# Substitutions in a minibinder directed at a GNAT family N-acetyltransferase

Target, a GNAT family N-acetyltransferase from Bacillota: MELKELCFSDMEMVKELFLSVFSQEPWNDDWSDEEQLDCYLGDLLGHPRALCFGLFDQEKLISLSLGYIRYWYEGTEYRIEEFCMSRDYQGQGHGASFLADIEKQLADRKIVHILLQTERNLLAYSFYKKCGFRALEEDVTMVKKVGHHGAC

Starting minibinder, 63 residues: MEIELRSETDWGDRKVFFLLAQYPGEEPMRVPALLTGTEVILGSKEYQKDPRLFSEISKFVLQ

Backbone model:
């Protein structure tokens, strides 16, 4: 298994892995709008401050971390937007090893925090807690629908 | 070859394009492209290695 930094030319294989994981249980995300997905992943890989990692089994991409750097007052942060592992490689400790390898890369760049968003009722929450993440209990995500009024 | 721009995100020093490219009589190809300075990178290693496609896409995004 080898950690590599992903670049824009990896987008096709990133898309394949992303869909193979998130189109299935428990997420069942509907990415049938392929143009929306292309814009999403293309911007994540092409963003000026993008920082993306892949875990490779030889030539095969088996895990990804798509994120970016933020210059925050407490220190430079790595903000993960997407993190997933191939279903065939799950439950074998590879995710924890992948995060540990990413942390080494981040430490070399003087990045002091990793931030991500997850849901308390997903298995991923337990995984992140075991990897040393702490929930920010005072923070919430808030959403508002744009441009809609009640139908008459 | 026909090239259609489907979307563009412009951050000044980097631009991400999503293109549909079609040779006559062939199916359209979905081609992501990144422009950074004057360097062009395609979103597929297979496309990146195709010199004809790379040349056509580069002309389009650099004009």
């Amino acid at each position: 298994m080898e950690l590599k930094e992903l670049c824009f030319s990896d987008m096709e294989m990133v898309k394949e892995l992303f869909l193979s994981v998130f189109s299935q249980e428990p997420w069942n995300d509907d990415w049938s709008d392929e143009e929306q997905l292309d814009c999403y992943l293309g911007d994540l890989l092409g963003h000026p401050r993008a920082l993306c990692f892949g875990l490779f089994d030889q030539e095969k991409l088996i895990s990804l971390s798509l994120g970016y750097i933020r210059y925050w007052y407490e220190g430079t942060e790595y903000r993960i937007e997407e993190f997933c592992m191939s279903r065939d490689y799950q439950g074998q400790g590879h995710g924890a090893s992948f995060l540990a390898d990413i942390e080494k890369q981040l430490a070399d760049r003087k990045i002091v925090h990793i931030l991500l968003q997850t849901e308390r009722n997903l298995l991923a929450y337990s995984f992140y807690k075991k990897c040393g993440f702490r929930a920010l209990e005072e923070d919430v995500t808030m959403v508002k629908k744009v441009g809609h009024h009640g139908a008459c | 070859m026909e090239i259609e721009l489907r979307s563009e995100t412009d951050w000044g020093d980097r631009k991400v394009f999503f293109l549909l490219a079609q040779y006559p009589g062939e199916e359209p190809m979905r081609v992501p492209a990144l422009l950074t300075g004057t360097e062009v990178i395609l979103g597929s290693k297979e496309y990146q290695k195709d010199p004809r496609l790379f040349s056509e896409i580069s002309k389009f995004v650099l004009q």

The site on the target comprised a helical stretch from Phe8 to Lys15, an acidic helical surface from Glu34 to Gly46, and the adjoining loop residues His47 and Pro48. The binder met it with a β-sheet, its loops and the start of a helix. All structures and outcomes described here were computed, and no affinity was measured. Each mutant was made from, and compared with, the best design up to that point, termed the incumbent. Substitutions always refer to the binder.

## The binder strands facing target Phe8, Glu35 and Gly46

L34H replaced a leucine in the binder's third strand that packed against target Phe8. Predicted engagement of the target persisted essentially unchanged, and the starting design remained the incumbent. The histidine kept the Phe8 contact, packed against target Gly46 and hydrogen-bonded to its backbone, while binder Arg14 lost its own bond to that backbone. One polar contact may simply have been traded for another.

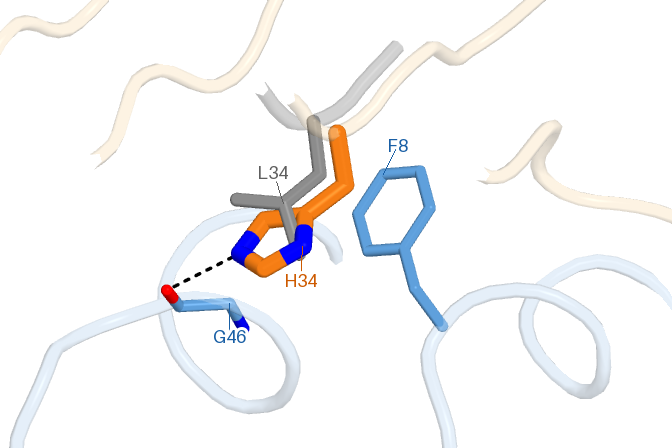
L34H beside target Phe8 and Gly46, with the old side chain in gray, the new one in orange and target residues in blue. Throughout, dashed lines are the polar contacts of just the one model drawn; the description keeps to bonds found in a majority of the models.

R6E reversed the charge of a first-strand arginine that lay against target Glu35 and formed a salt bridge with it. Modelled in complex with the target, this mutant was seemingly a weaker binder and was discarded. The glutamate made only glancing contact with Glu35. Exchanging an ion pair for neighbouring negative charges was the likely cost.

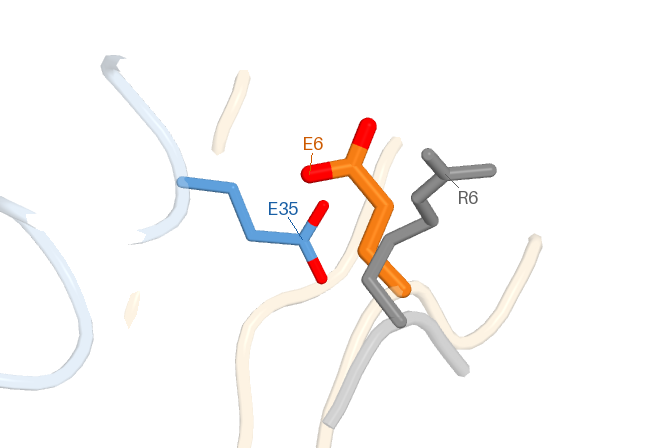
R6E and target Glu35.

L34Q put a flexible amide in place of the binder leucine resting on target Phe8. The substitution was predicted to weaken binding and was not retained. Glutamine still packed on Phe8 and, like histidine, bonded to the target Gly46 backbone. Binder Arg14 gained a bond to the target His47 backbone, but binder Trp11 lost contact with Gly46. The added hydrogen bonds apparently did not compensate for poorer nonpolar packing.

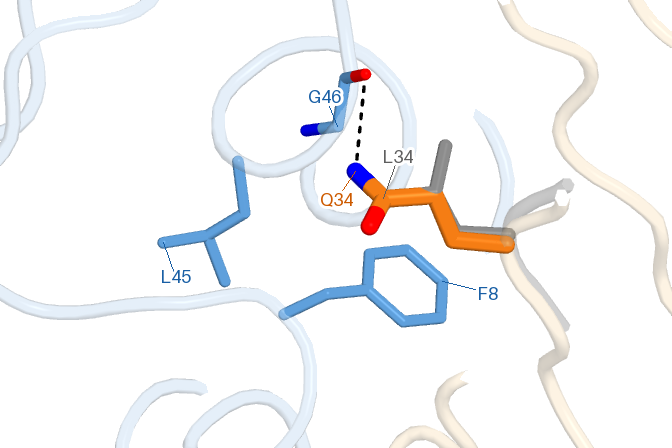
L34Q with target Phe8, Leu45 and Gly46.

R6H exchanged the binder arginine paired with target Glu35 for a shorter, largely neutral residue. Computed engagement waned, so Arg6 stayed. The histidine hydrogen-bonded to Glu35 but supplied neither the salt bridge nor the packing. Together with R6E, this suggested that the position needed the charge and reach of arginine.

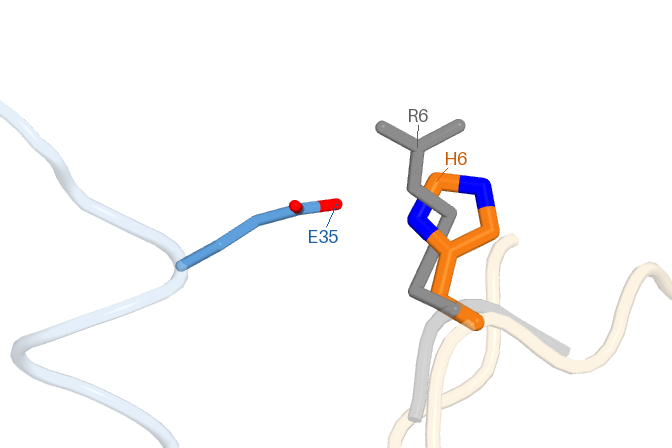
R6H and target Glu35.

R14Y removed a second-strand arginine that bonded to the backbone of target Gly46 and packed on Pro48. In the modelled complex the mutant appeared to be a weaker binder, and it was set aside. The tyrosine lay against target Gly46, His47 and Pro48 without the backbone bond. Binder Leu34 gained contact with Gly46, but Thr9 lost its hydrogen bond to target Asp43, Trp11 its packing on Pro48, and Val16 its packing on Gly46. The ring probably unsettled its neighbours while replacing a donor well suited to a backbone carbonyl near a helix end.

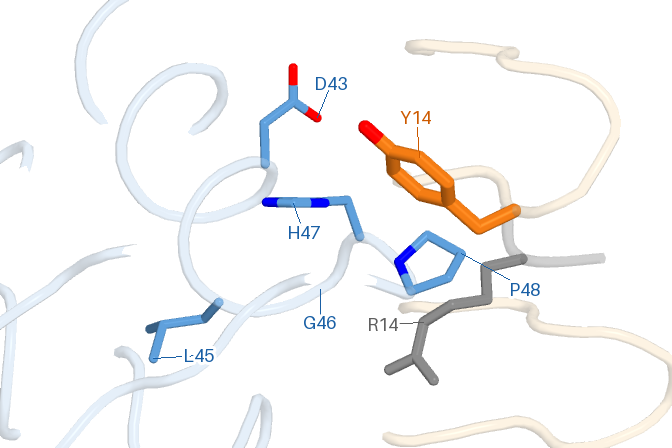
R14Y among target Asp43, Leu45, Gly46, His47 and Pro48.

## The sheet across the acidic helix and target Phe8

F18T shortened a second-strand phenylalanine that packed on target Asp38. It was predicted to have no appreciable effect on binding, and the incumbent stood. Threonine contacted both Asp38 and Cys39 of the target. Elsewhere, binder Arg14 and Leu34 gained packing on the target, whereas Trp11 lost contact with target Gly46 and Lys45 lost a hydrogen bond to target Ser9. The phenyl ring thus seemed to offer little that a small residue could not.

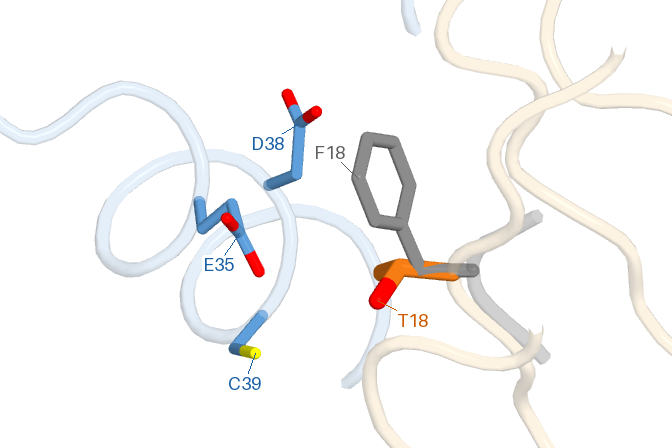
F18T opposite target Glu35, Asp38 and Cys39.

T9V replaced a hydroxyl with a methyl group in the binder's first strand, where threonine packed against target Asp43 and hydrogen-bonded to it. Predicted engagement fell sharply, and the mutant was rejected. Valine lost both interactions and instead touched target Cys39, as did binder Phe18, while binder Val16 lost contact with target Gly46. Because threonine and valine are nearly the same shape, the result pointed to the hydroxyl, whose loss probably left the Asp43 carboxylate without a partner.

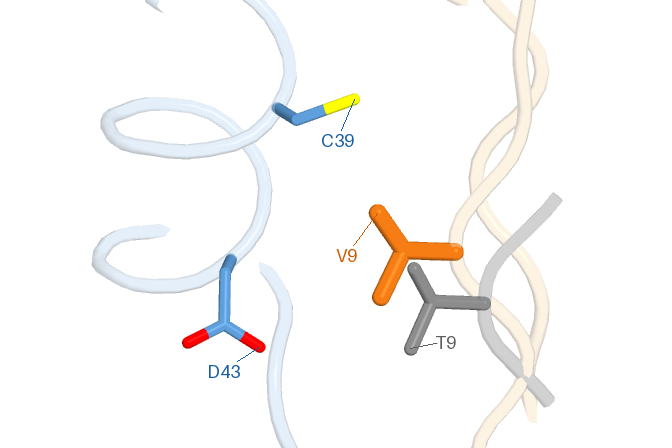
T9V with target Cys39 and Asp43.

R30E reversed a third-strand arginine that packed on target Glu34 and formed salt bridges with Glu34 and Asp38, although it also lay near the positively charged target Lys15. The modelled mutant was seemingly a weaker binder and was not carried forward. The glutamate sat close to both carboxylates, and binder Arg6 lost its salt bridge to target Glu35. Repulsion from the acidic patch evidently outweighed any relief near Lys15.

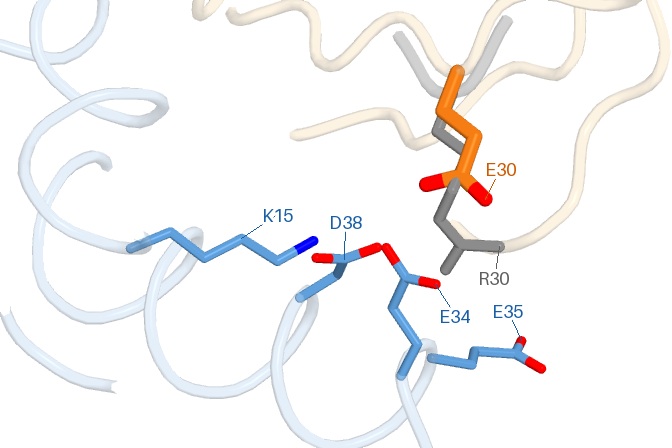
R30E amid target Lys15, Glu34, Glu35 and Asp38.

L34V placed a shorter, β-branched residue at the binder position packing on target Phe8. It was expected to weaken binding, and leucine was kept. Valine still touched Phe8, and binder Arg14 gained packing on target His47, but binder Trp11 again lost contact with target Gly46. That loss accompanied both valine and glutamine, but not histidine, suggesting that the size and shape of residue 34 mattered more than hydrophobicity alone.

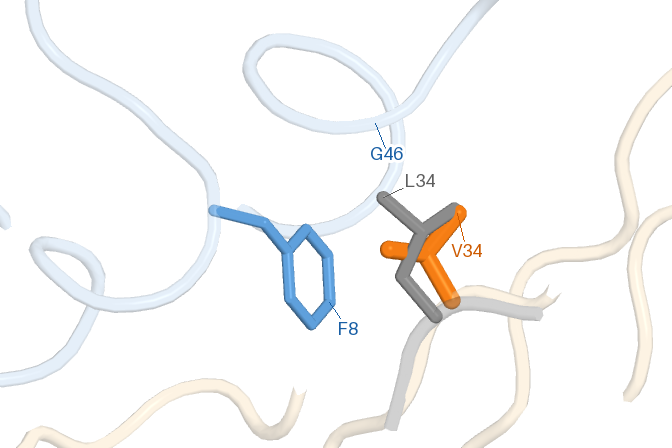
L34V near target Phe8 and Gly46.

## The binder helix and loop on either side of the sheet

K45N altered a lysine in the binder helix that packed on target Ser9, formed hydrogen bonds with it, including a link between the two backbones, and made a salt bridge with target Asp10. Computed engagement diminished, leaving the incumbent in place. Asparagine only grazed Ser9 and Asp10. The loss of even the backbone bond suggested that this short polar residue changed how the start of the helix sat on the target.

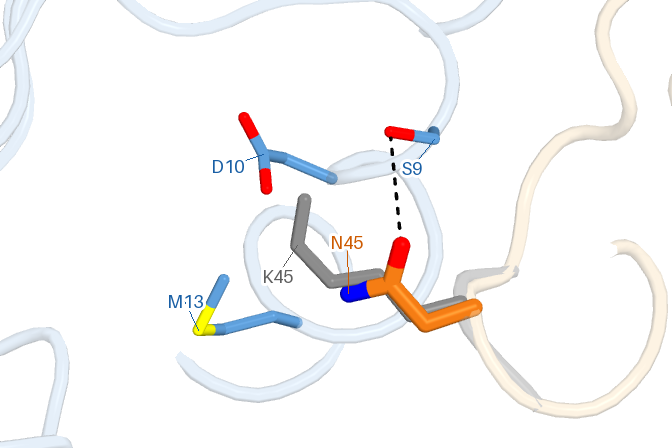
K45N with target Ser9, Asp10 and Met13.

Y47W enlarged a tyrosine in the binder helix that had no consistent contact with the target. Modelled in the complex, the mutant was seemingly a stronger binder, and it became the incumbent. The tryptophan packed against target Glu12. Binder Phe18 also gained contact with target Cys39, while binder Lys45 lost a hydrogen bond to target Ser9 but kept the backbone link. The broader indole probably covered a part of the glutamate side chain that tyrosine had not reached.

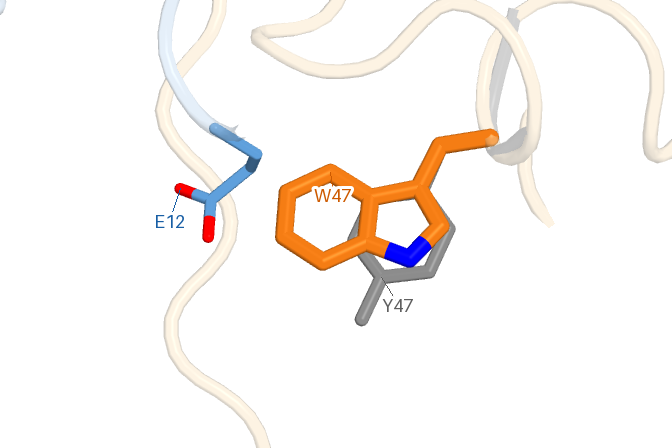
Y47W and target Glu12.

W11D substituted a small acidic residue for the binder loop tryptophan that spanned target Asp43, Gly46, His47 and Pro48. It was predicted to weaken binding severely and was discarded. Aspartate retained only the Pro48 contact, and binder Thr9 lost both its packing and its hydrogen bond with Asp43. The indole probably both covered the end of the target helix and held Thr9 in position, although the new negative charge near Asp43 may also have contributed.

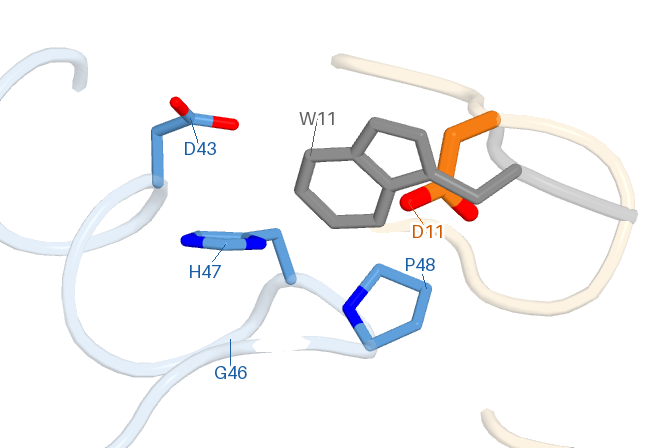
W11D beside target Asp43, Gly46, His47 and Pro48.

## Around target Cys39 and the Ser9–Glu12 stretch

S7A removed the hydroxyl from a first-strand serine that scarcely contacted target Cys39. Predicted engagement intensified, and this mutant, which also carried Y47W, became the incumbent. Alanine made the same marginal contact, so the contacts did not explain the gain.

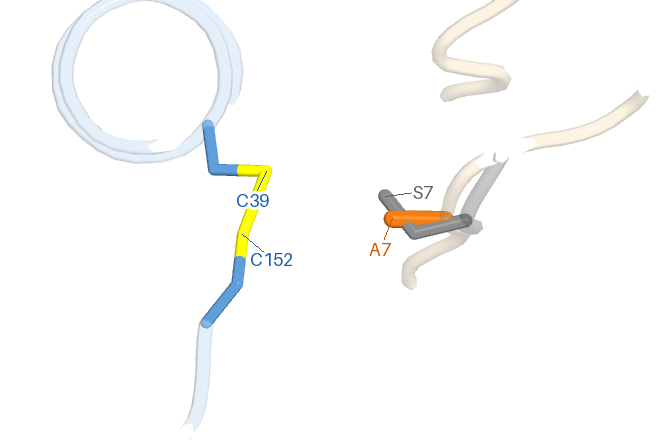
S7A with target Cys39 and Cys152.

W47A truncated the binder tryptophan lying on target Glu12. The mutant appeared in the model to be a weaker binder, so Trp47 was retained. Alanine, like the original tyrosine, had no consistent contact with the target. This supported the inference that the benefit of tryptophan came from its packing on Glu12, and not merely from removing the tyrosine.

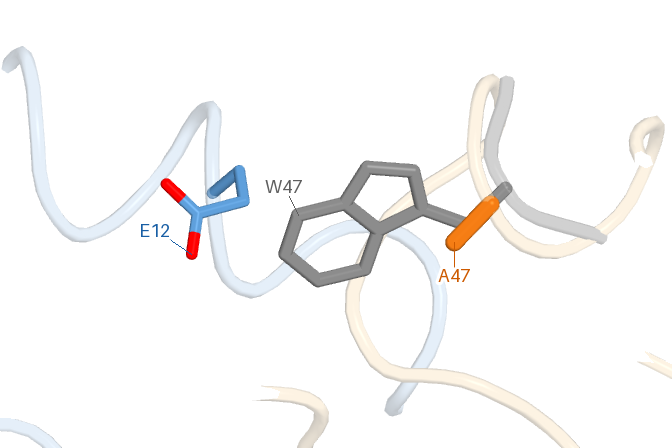
W47A and target Glu12.

F18Y added a hydroxyl to the binder phenylalanine, which in the incumbent packed on target Asp38, Cys39 and Gly42. It was predicted to improve binding and was adopted alongside S7A/Y47W. Tyrosine preserved that packing and hydrogen-bonded to the backbone at target Cys39 and Asp43, as well as to the Asp43 side chain. Since threonine had earlier matched phenylalanine, the ring's value probably lay in carrying a hydroxyl far enough to reach these polar groups.

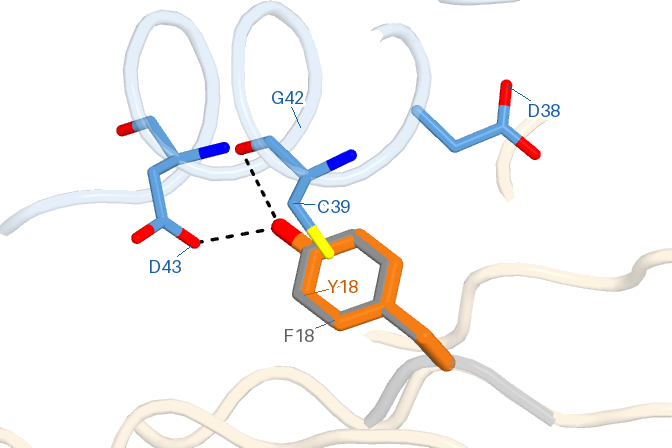
F18Y against target Asp38, Cys39, Gly42 and Asp43.

K45M removed the charge from the binder lysine, which still packed on target Ser9, shared a backbone hydrogen bond with it and paired with target Asp10. Computed engagement persisted about unchanged, and the incumbent kept its lysine. Methionine lost the salt bridge and the packing but preserved the backbone bond. The contrast with K45N, although that mutant had an earlier background, suggested that a long side chain compatible with this bond mattered more than the charge.

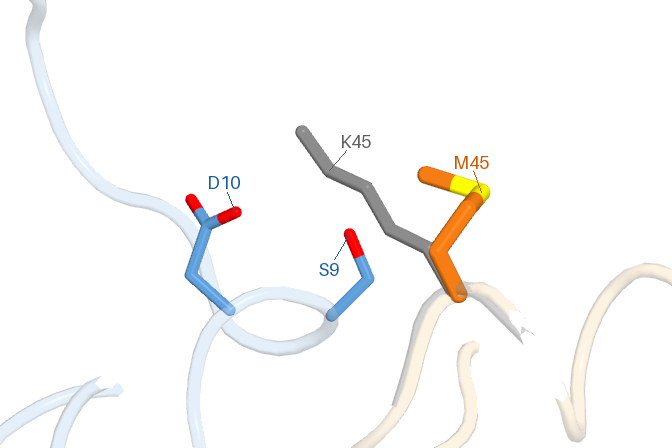
K45M with target Ser9 and Asp10.

## The complete interface

The best design overall carried S7A/F18Y/Y47W. It was predicted to bind far better than the starting design, and its interface was modelled with confidence.

Final minibinder: MEIELRAETDWGDRKVFYLLAQYPGEEPMRVPALLTGTEVILGSKEWQKDPRLFSEISKFVLQ

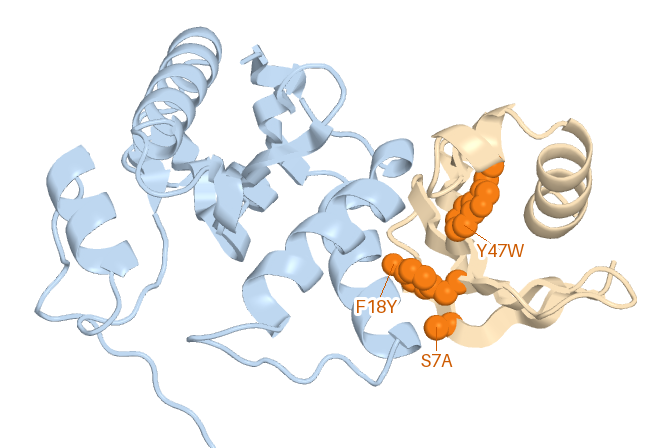
The final complex, with the target in pale blue, the binder in pale orange and the side chains that differ from the start as orange spheres.

The predictions favored a binder that supplied hydroxyl groups to target Asp43, from Thr9 and Tyr18, and covered the adjacent helix end with the large aromatic Trp11. Arginines were preferred at binder positions 6 and 30, opposite target Glu34, Glu35 and Asp38, and at position 14, by the target Gly46 backbone. On the other side of the site, the models favored leucine or histidine at binder position 34 against target Phe8, tryptophan at 47 against target Glu12, and a long residue at 45, charged or not, that preserved the backbone bond to target Ser9. Alanine was preferred to serine at binder position 7, for no evident reason.

The largest predicted losses came from removing the binder's Thr9 hydroxyl or replacing Trp11 with aspartate. The predictions also argued against acidic residues facing the target's carboxylates, a tyrosine crowding position 14, and relying on a new hydrogen bond to make up for a lost salt bridge or poorer packing.